# A minibinder at the edge of a polygalacturonase

Our target is a plant polygalacturonase, an enzyme that cleaves pectin, and the sequence here may be just one domain of it. The site is a stretch of exposed strands with their neighbouring loops, and we approach it with a 70-residue minibinder. Every structure is predicted, and every outcome is a computed judgement of that predicted interface, with nothing measured.

The target: MQGGSGSASNIKFIDIEMHRVRNPIIIDQNYCTDRQNPCKEQGSAVQVKDVLYHNITGTSTSDVAIRFDCSKSFACEGFVLRGVDLRRSKGDAAAEAFCDNVKFTGINGHVSPMCPH

The starting binder: MKKIKIEIEVVEVSESTLRATARATSDDDDEEDPQIATIKANSPDEVAERIGNIILILLNGFLPSARFSV

The binder's third strand pairs, backbone to backbone, with target E17 and H19. Its helix lies over target F13, I16 and M18, and its tail reaches target Y31. At each step a script mutates the best binder so far, which we call the parent. Only an improvement replaces the parent.

## The paired strand and the helix

We begin with I36L and I39L in the binder's strand, where I36 pairs with and rests against target H19, and I39 sits on target I16. The modelled interface deteriorates. L36 keeps its contacts, but L39 leaves I16 and only grazes target D15. Leucine branches farther from the backbone than isoleucine, which may suit this strand less well.

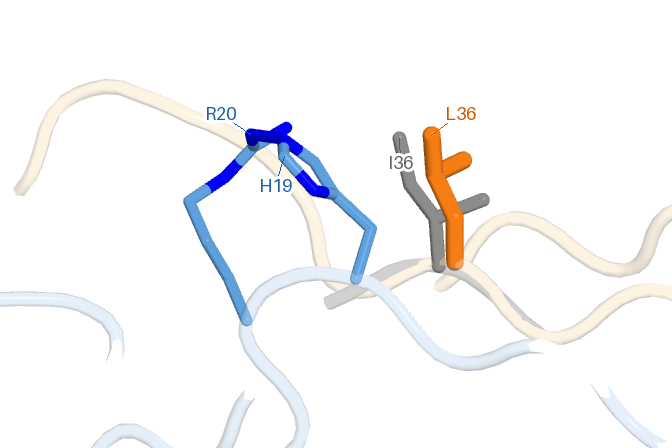
Binder I36L beside target H19 and R20, with the old side chain gray, the new one orange and target residues blue. Here and below, any dashes link polar atoms that lie close in one sampled model; some don't hold up in repeat predictions, and the text doesn't count them.

Step two combines R50M in the helix with S65Y in the tail. R50 hydrogen-bonds to the backbone of target I14, and S65 lies against target Y31. Here the modelled interface deteriorates. Both replacements merely brush those partners. Methionine cannot donate arginine's hydrogen bond, a plausible cost, though the tyrosine may share the blame.

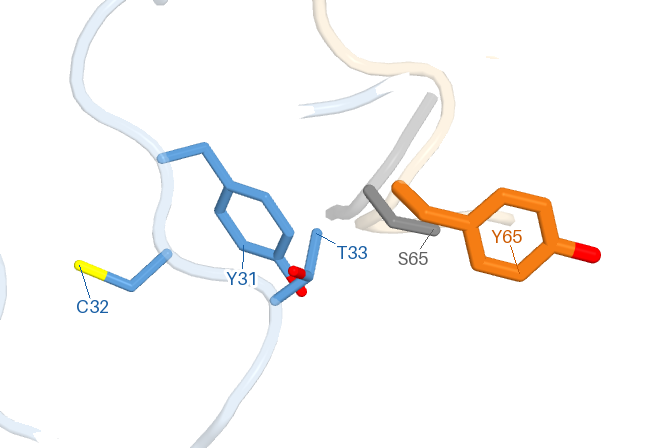
Binder S65Y with target Y31, C32 and T33.

Next come T38I and A66R. T38 pairs with the backbone of target E17, while A66, in the tail, has no steady partner. The modelled interface improves, and both mutations enter the parent. I38 keeps the pairing and adds side-chain contact with E17, and R66 settles against target Y31. Isoleucine favors strands and can cover the nonpolar stem of a glutamate, but either mutation could be responsible.

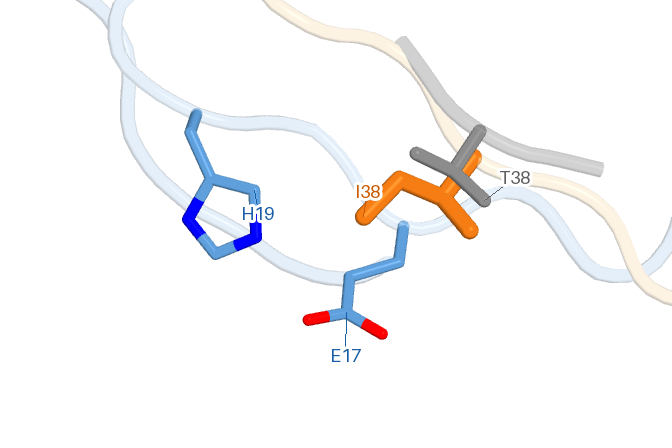
Binder T38I with target E17 and H19.

Now take I39V and F62Y. In this parent I39 only skims target D15 and I16, and F62, at the helix's end, leans on target R22. With this pair the modelled interface improves, so both are carried forward. V39 rests on I16, and Y62 stays against R22. Binder R50 also trades its hydrogen bonds to the target backbone for a salt bridge with D15. The smaller valine may let the strand seat better, although we cannot separate it from the tyrosine.

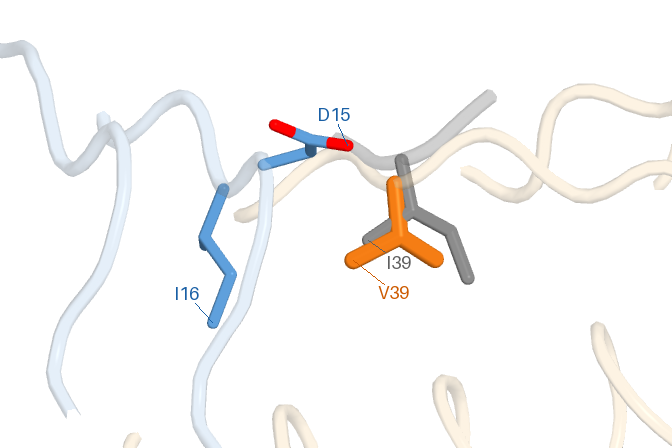
Binder I39V with target D15 and I16.

Step five tries R50K and S69I. R50 now lies against target I14 and bridges to D15, while S69, in the tail, has no lasting contact. The modelled interface is essentially unchanged. K50 barely reaches either partner, and I69 finds none. So that salt bridge seems dispensable, at least with a positive charge still nearby.

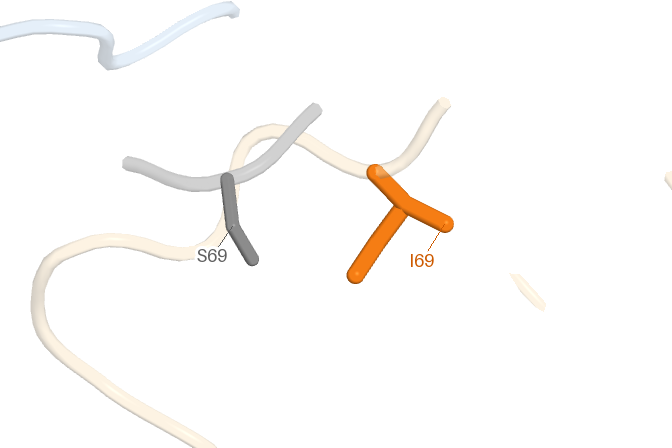
Binder S69I, with the old binder overlaid on the new pose and no target residue close enough to draw.

Then we have A37T with S69T. A37, in the strand, lightly touches target I16, E17 and M18, and S69 is free. The modelled interface deteriorates. T37 presses on M18, T69 stays free, and binder R50 loses its salt bridge to target D15. Perhaps the larger, polar threonine fits poorly beside these greasy side chains.

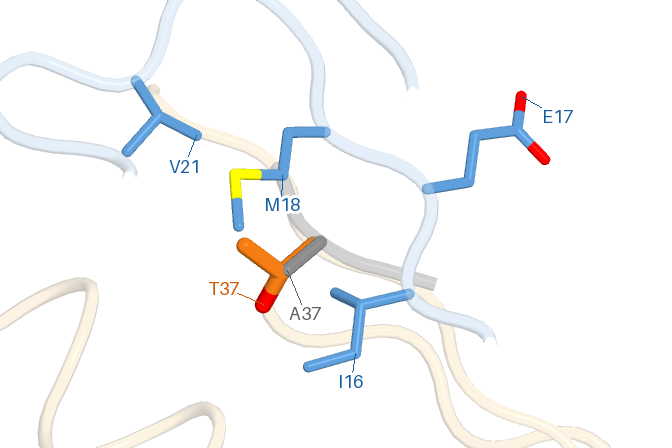
Binder A37T among target I16, E17, M18 and V21.

## The loops and the tail

S65K and F68A both fall in the tail, where S65 now just grazes target Y31 and F68 brushes target D28, Q29 and V46. We see little change in the modelled interface. K65 lies against Y31, A68 loses touch, and binder E31 gains a salt bridge with target K90. The phenylalanine apparently contributes little, unless those gains mask its loss.

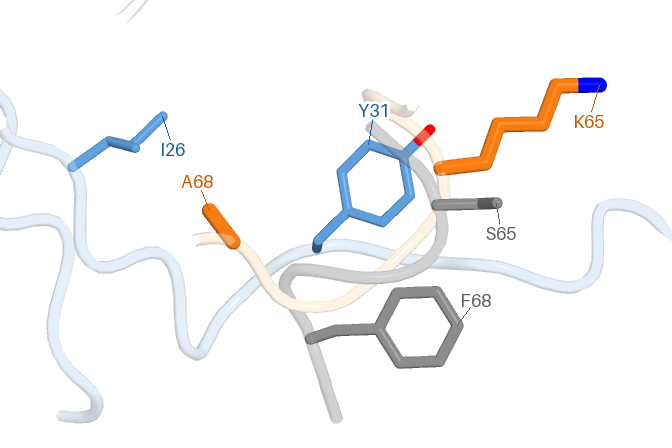
Binder F68A and S65K with target I26 and Y31, the old binder overlaid on the new pose.

Step eight pairs S65K with P34A. S65 is marginal at target Y31, and the backbone of P34, just before the strand, hydrogen-bonds to target R20. The modelled interface holds steady. A34 keeps that bond, which evidently needs no proline ring. K65 only skims Y31 this time, and binder D33 slips off R20.

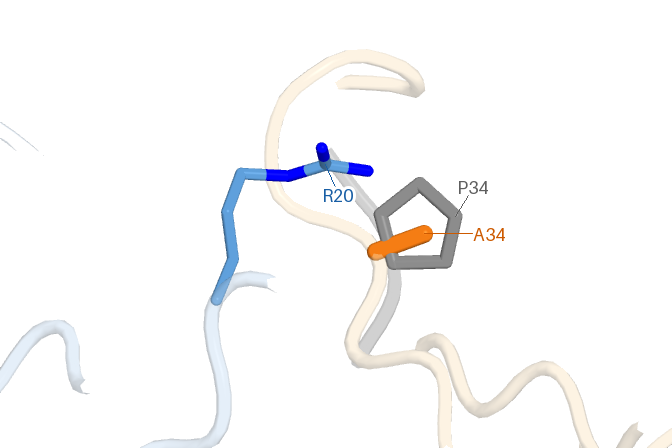
Binder P34A beside target R20.

At the tip of the tail we try S69I and V70I. S69 has no partner, and V70 faintly touches target A8. The modelled interface stays much as it is. I69 reaches target I27 and I70 grazes target I11, so this extra hydrophobic contact brings no evident benefit.

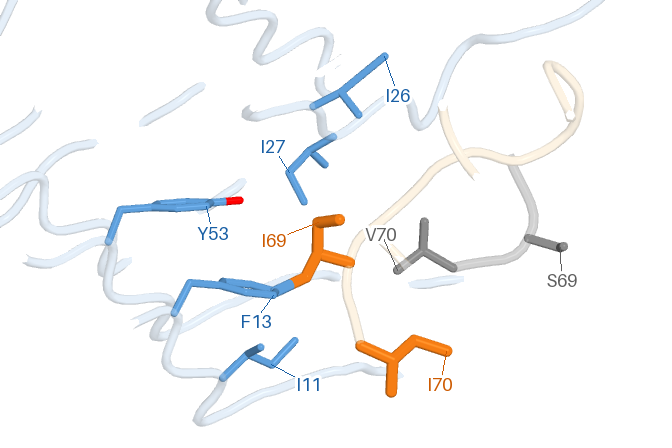
Binder V70I and S69I near target I11, F13, I26 and I27, the old binder overlaid on the new pose.

S69I now comes with V47L in the helix, and neither original residue holds on to the target. There is no real shift in the modelled interface. L47 makes no steady contact, while I69 lands on target A8. The same isoleucine finding different partners suggests a tail with no settled position.

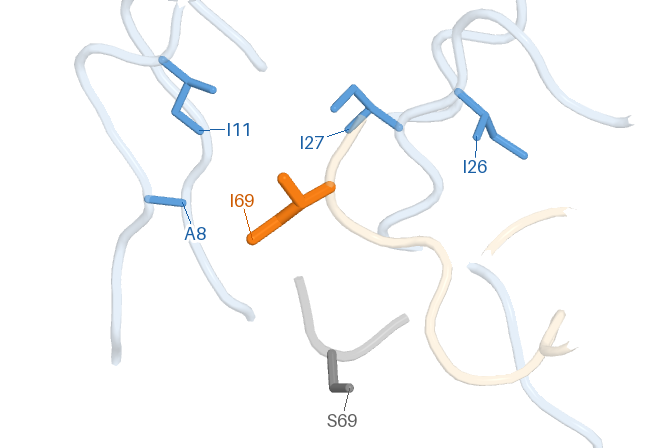
Binder S69I near target A8, I11, I26 and I27, the old binder overlaid on the new pose.

Consider E32M and R67K. Loop residue E32 has no steady contact, and R67, in the tail, now barely meets target D28. The modelled interface remains about level. M32 is also unengaged and K67 brushes target G3, so both positions look peripheral.

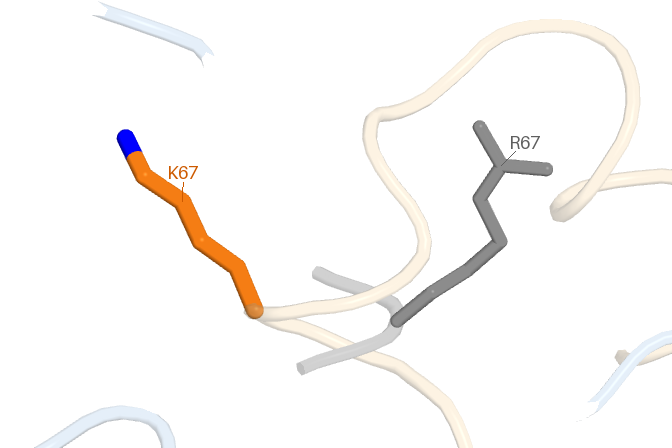
Binder R67K, with the old binder overlaid on the new pose and no target residue within drawing range.

## The helix end and the tail

Step twelve brings Y62N and S69E. Y62 rests on target R22, and S69 has no partner. The modelled interface deteriorates. N62 loses the target, E69 grazes target Y31, and binder K2 comes close to the like charge of R22. An aromatic ring offers arginine a broad face, and short asparagine probably cannot replace it.

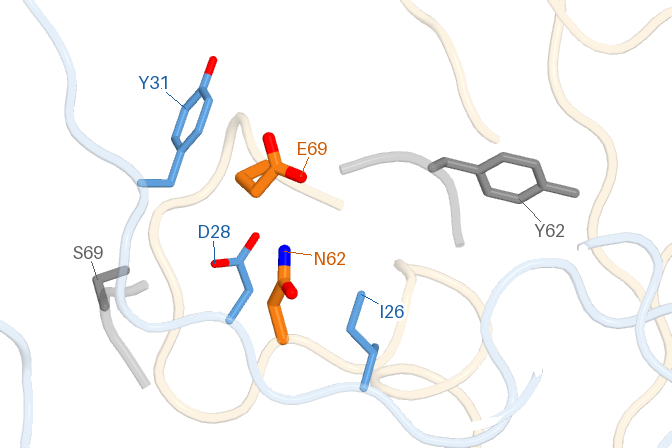
Binder S69E and Y62N with target I26, D28 and Y31, the old binder overlaid on the new pose.

Y62R and S69P change the same two residues, the ring on target R22 and the free serine. Again the modelled interface deteriorates. R62 does lie against R22, but sets positive charge beside positive charge. P69 has no partner, and binder P64 loses its contact with target Y31. Repulsion is a likely cause, though proline may also redirect the tail.

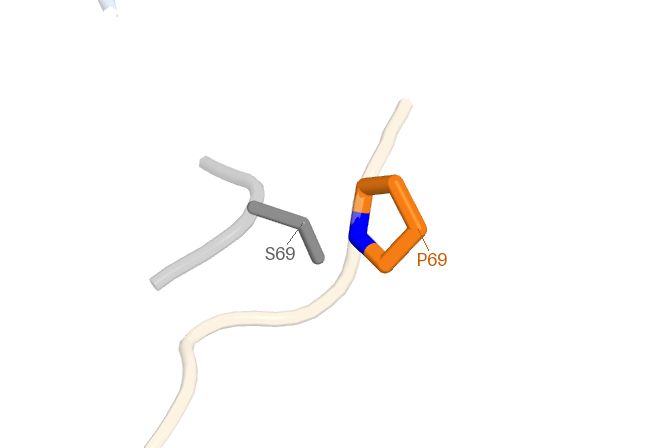
Binder S69P, with the old binder overlaid on the new pose and no target residue near enough to show.

With E32S and F68M, we replace an unengaged glutamate and the ring that skims target D28, Q29 and V46. The modelled interface scarcely changes. S32 stays free, M68 brushes V46, and binder V70 meets target I11. The tail seems to exchange contacts at little cost.

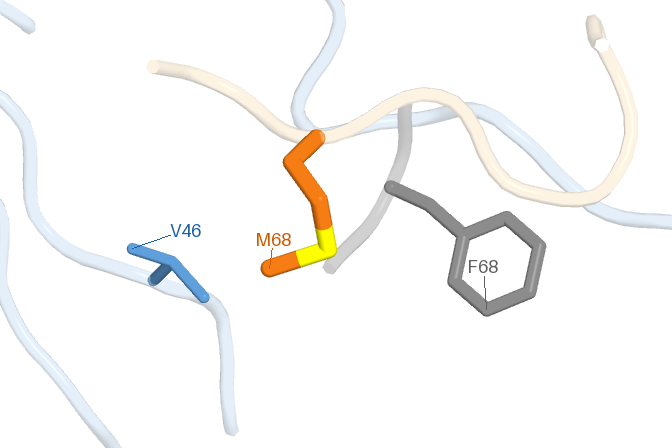
Binder F68M near target V46, the old binder overlaid on the new pose.

## The helix face and the strand beside it

N53F and I54S sit mid-helix. N53 hydrogen-bonds to the backbone of target K12 and touches target F13, while I54 covers target I16. The modelled interface deteriorates sharply. F53 contacts target I11 and F13 but cannot make the hydrogen bond, S54 hardly reaches I16, and binder N60 comes off target I26. Losing a polar anchor and hydrophobic cover together probably explains the size of the drop.

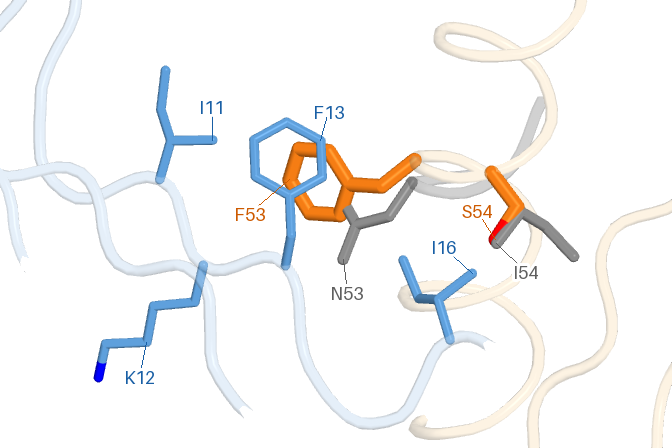
Binder N53F and I54S with target I11, K12, F13 and I16.

Next are I38H and G61Y. I38 pairs with and covers target E17, and the backbone of G61 hydrogen-bonds to target R22. The modelled interface deteriorates. H38 keeps its E17 contacts and even adds a hydrogen bond to target H19. But Y61 takes the place of binder Y62 on R22, and the backbone bonds from position 61 to R22 and from binder N60 to target N23 disappear. Despite new contacts from the binder's acidic loop, the helix end may have no room for a ring at 61.

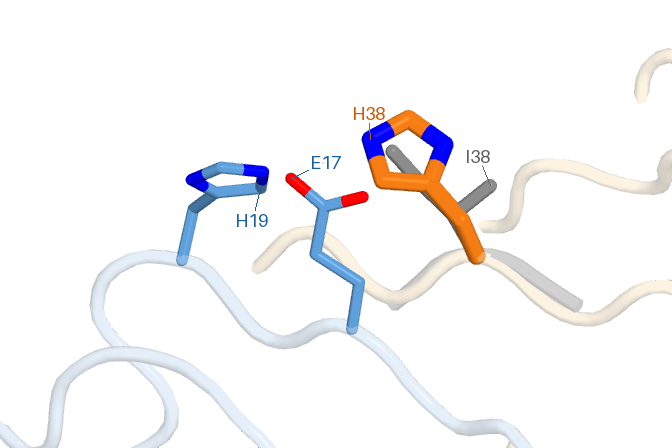
Binder I38H with target E17 and H19.

I38T and V39I restore the starting strand, replacing the isoleucine on target E17 and the valine on target I16. The modelled interface deteriorates. T38 keeps only the backbone pairing, I39 still touches I16, and binder R50 swaps its salt bridge with target D15 for bonds to the target backbone. Because R66 and Y62 remain, this isolates the strand pair as useful, without telling us which member matters more.

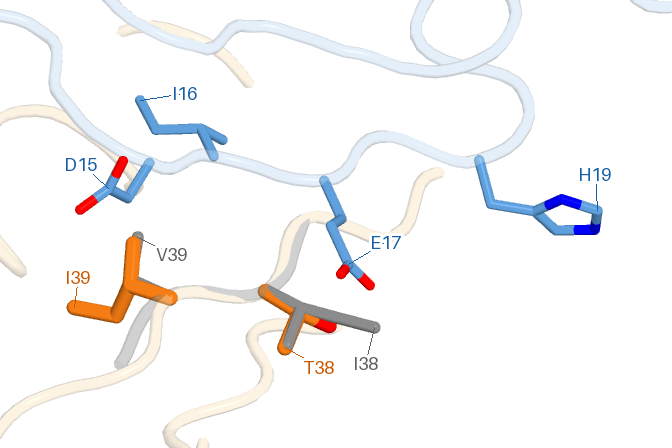
Binder I38T and V39I with target D15, I16, E17 and H19.

Step eighteen is P34S with F68L. P34 bonds through its backbone to target R20, and F68 lightly touches target D28, Q29 and V46. The modelled interface is about the same. S34 adds a side-chain hydrogen bond to R20, binder D33 loses its contact there, and L68 has no steady partner. These small changes may simply offset one another.

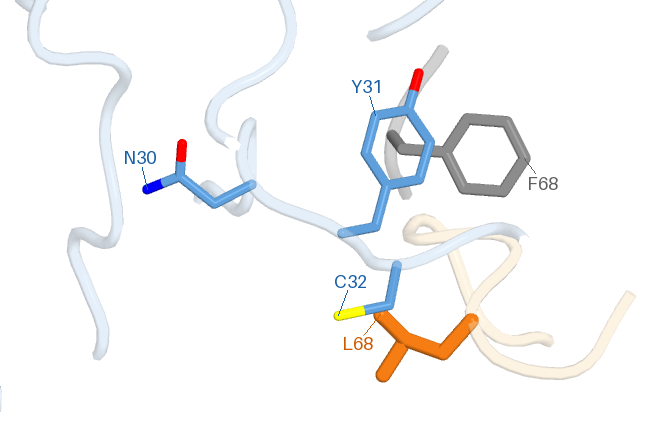
Binder F68L near target N30, Y31 and C32, the old binder overlaid on the new pose.

Now Q35N joins I38T. Q35, in the strand, lies against target V21 and R22 and hydrogen-bonds to the R22 backbone, while I38 covers target E17. The modelled interface deteriorates severely. N35 keeps the bond and the V21 contact but no longer lies along R22, and T38 uncovers E17. The backbone bonds from binder P34, N60 and G61 to target R20, N23 and R22 all vanish. The shorter amide may pull this region out of alignment, adding to any cost of the threonine.

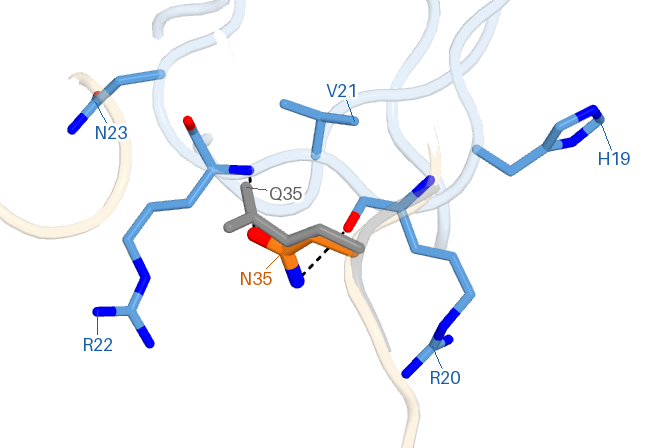
Binder Q35N with target H19, R20, V21, R22 and N23.

## What the site asks of a binder

The best design is the parent from step four, carrying T38I, I39V, F62Y and A66R. Its interface is confidently predicted, and the modelled improvement over the start is large.

Its sequence: MKKIKIEIEVVEVSESTLRATARATSDDDDEEDPQIAIVKANSPDEVAERIGNIILILLNGYLPSRRFSV

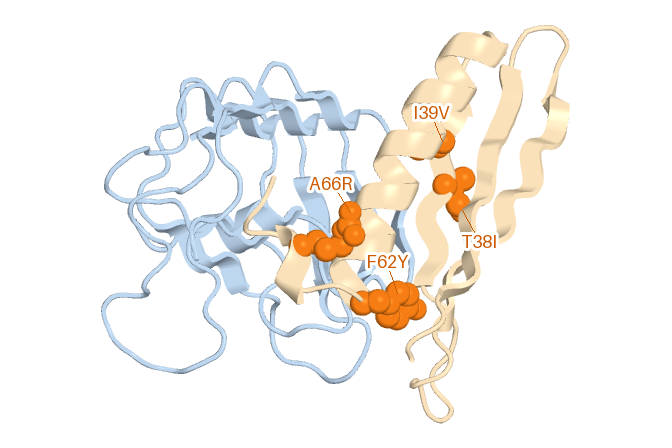
The final complex, with the target pale blue, the binder pale orange and the side chains changed from the start as orange spheres.

The predictions favor a strand that pairs with target E17 and H19 and carries branched hydrophobic side chains: I36, I38 over E17, and compact V39 on target I16. A small residue seems to suit binder position 37. On the helix, they favor keeping I54 and I57 over the target's I16, F13 and M18, with N53 bonding to the backbone of target K12. Arginine or lysine serves at binder position 50.

Around target R22, they favor the reach of binder Q35, glycine at 61 and an aromatic ring at 62, with binder D29 supplying an opposite charge. They argue against bulk at 61, a short polar or positive residue at 62, and a small polar residue at 54, although each was tried alongside another mutation. The tail's contacts wander, and even R66 has no steady partner in the final model. The predictions favor preserving the strand, the helix face and the hydrogen bonds around target R20 to N23 over adding contacts at the tail's tip.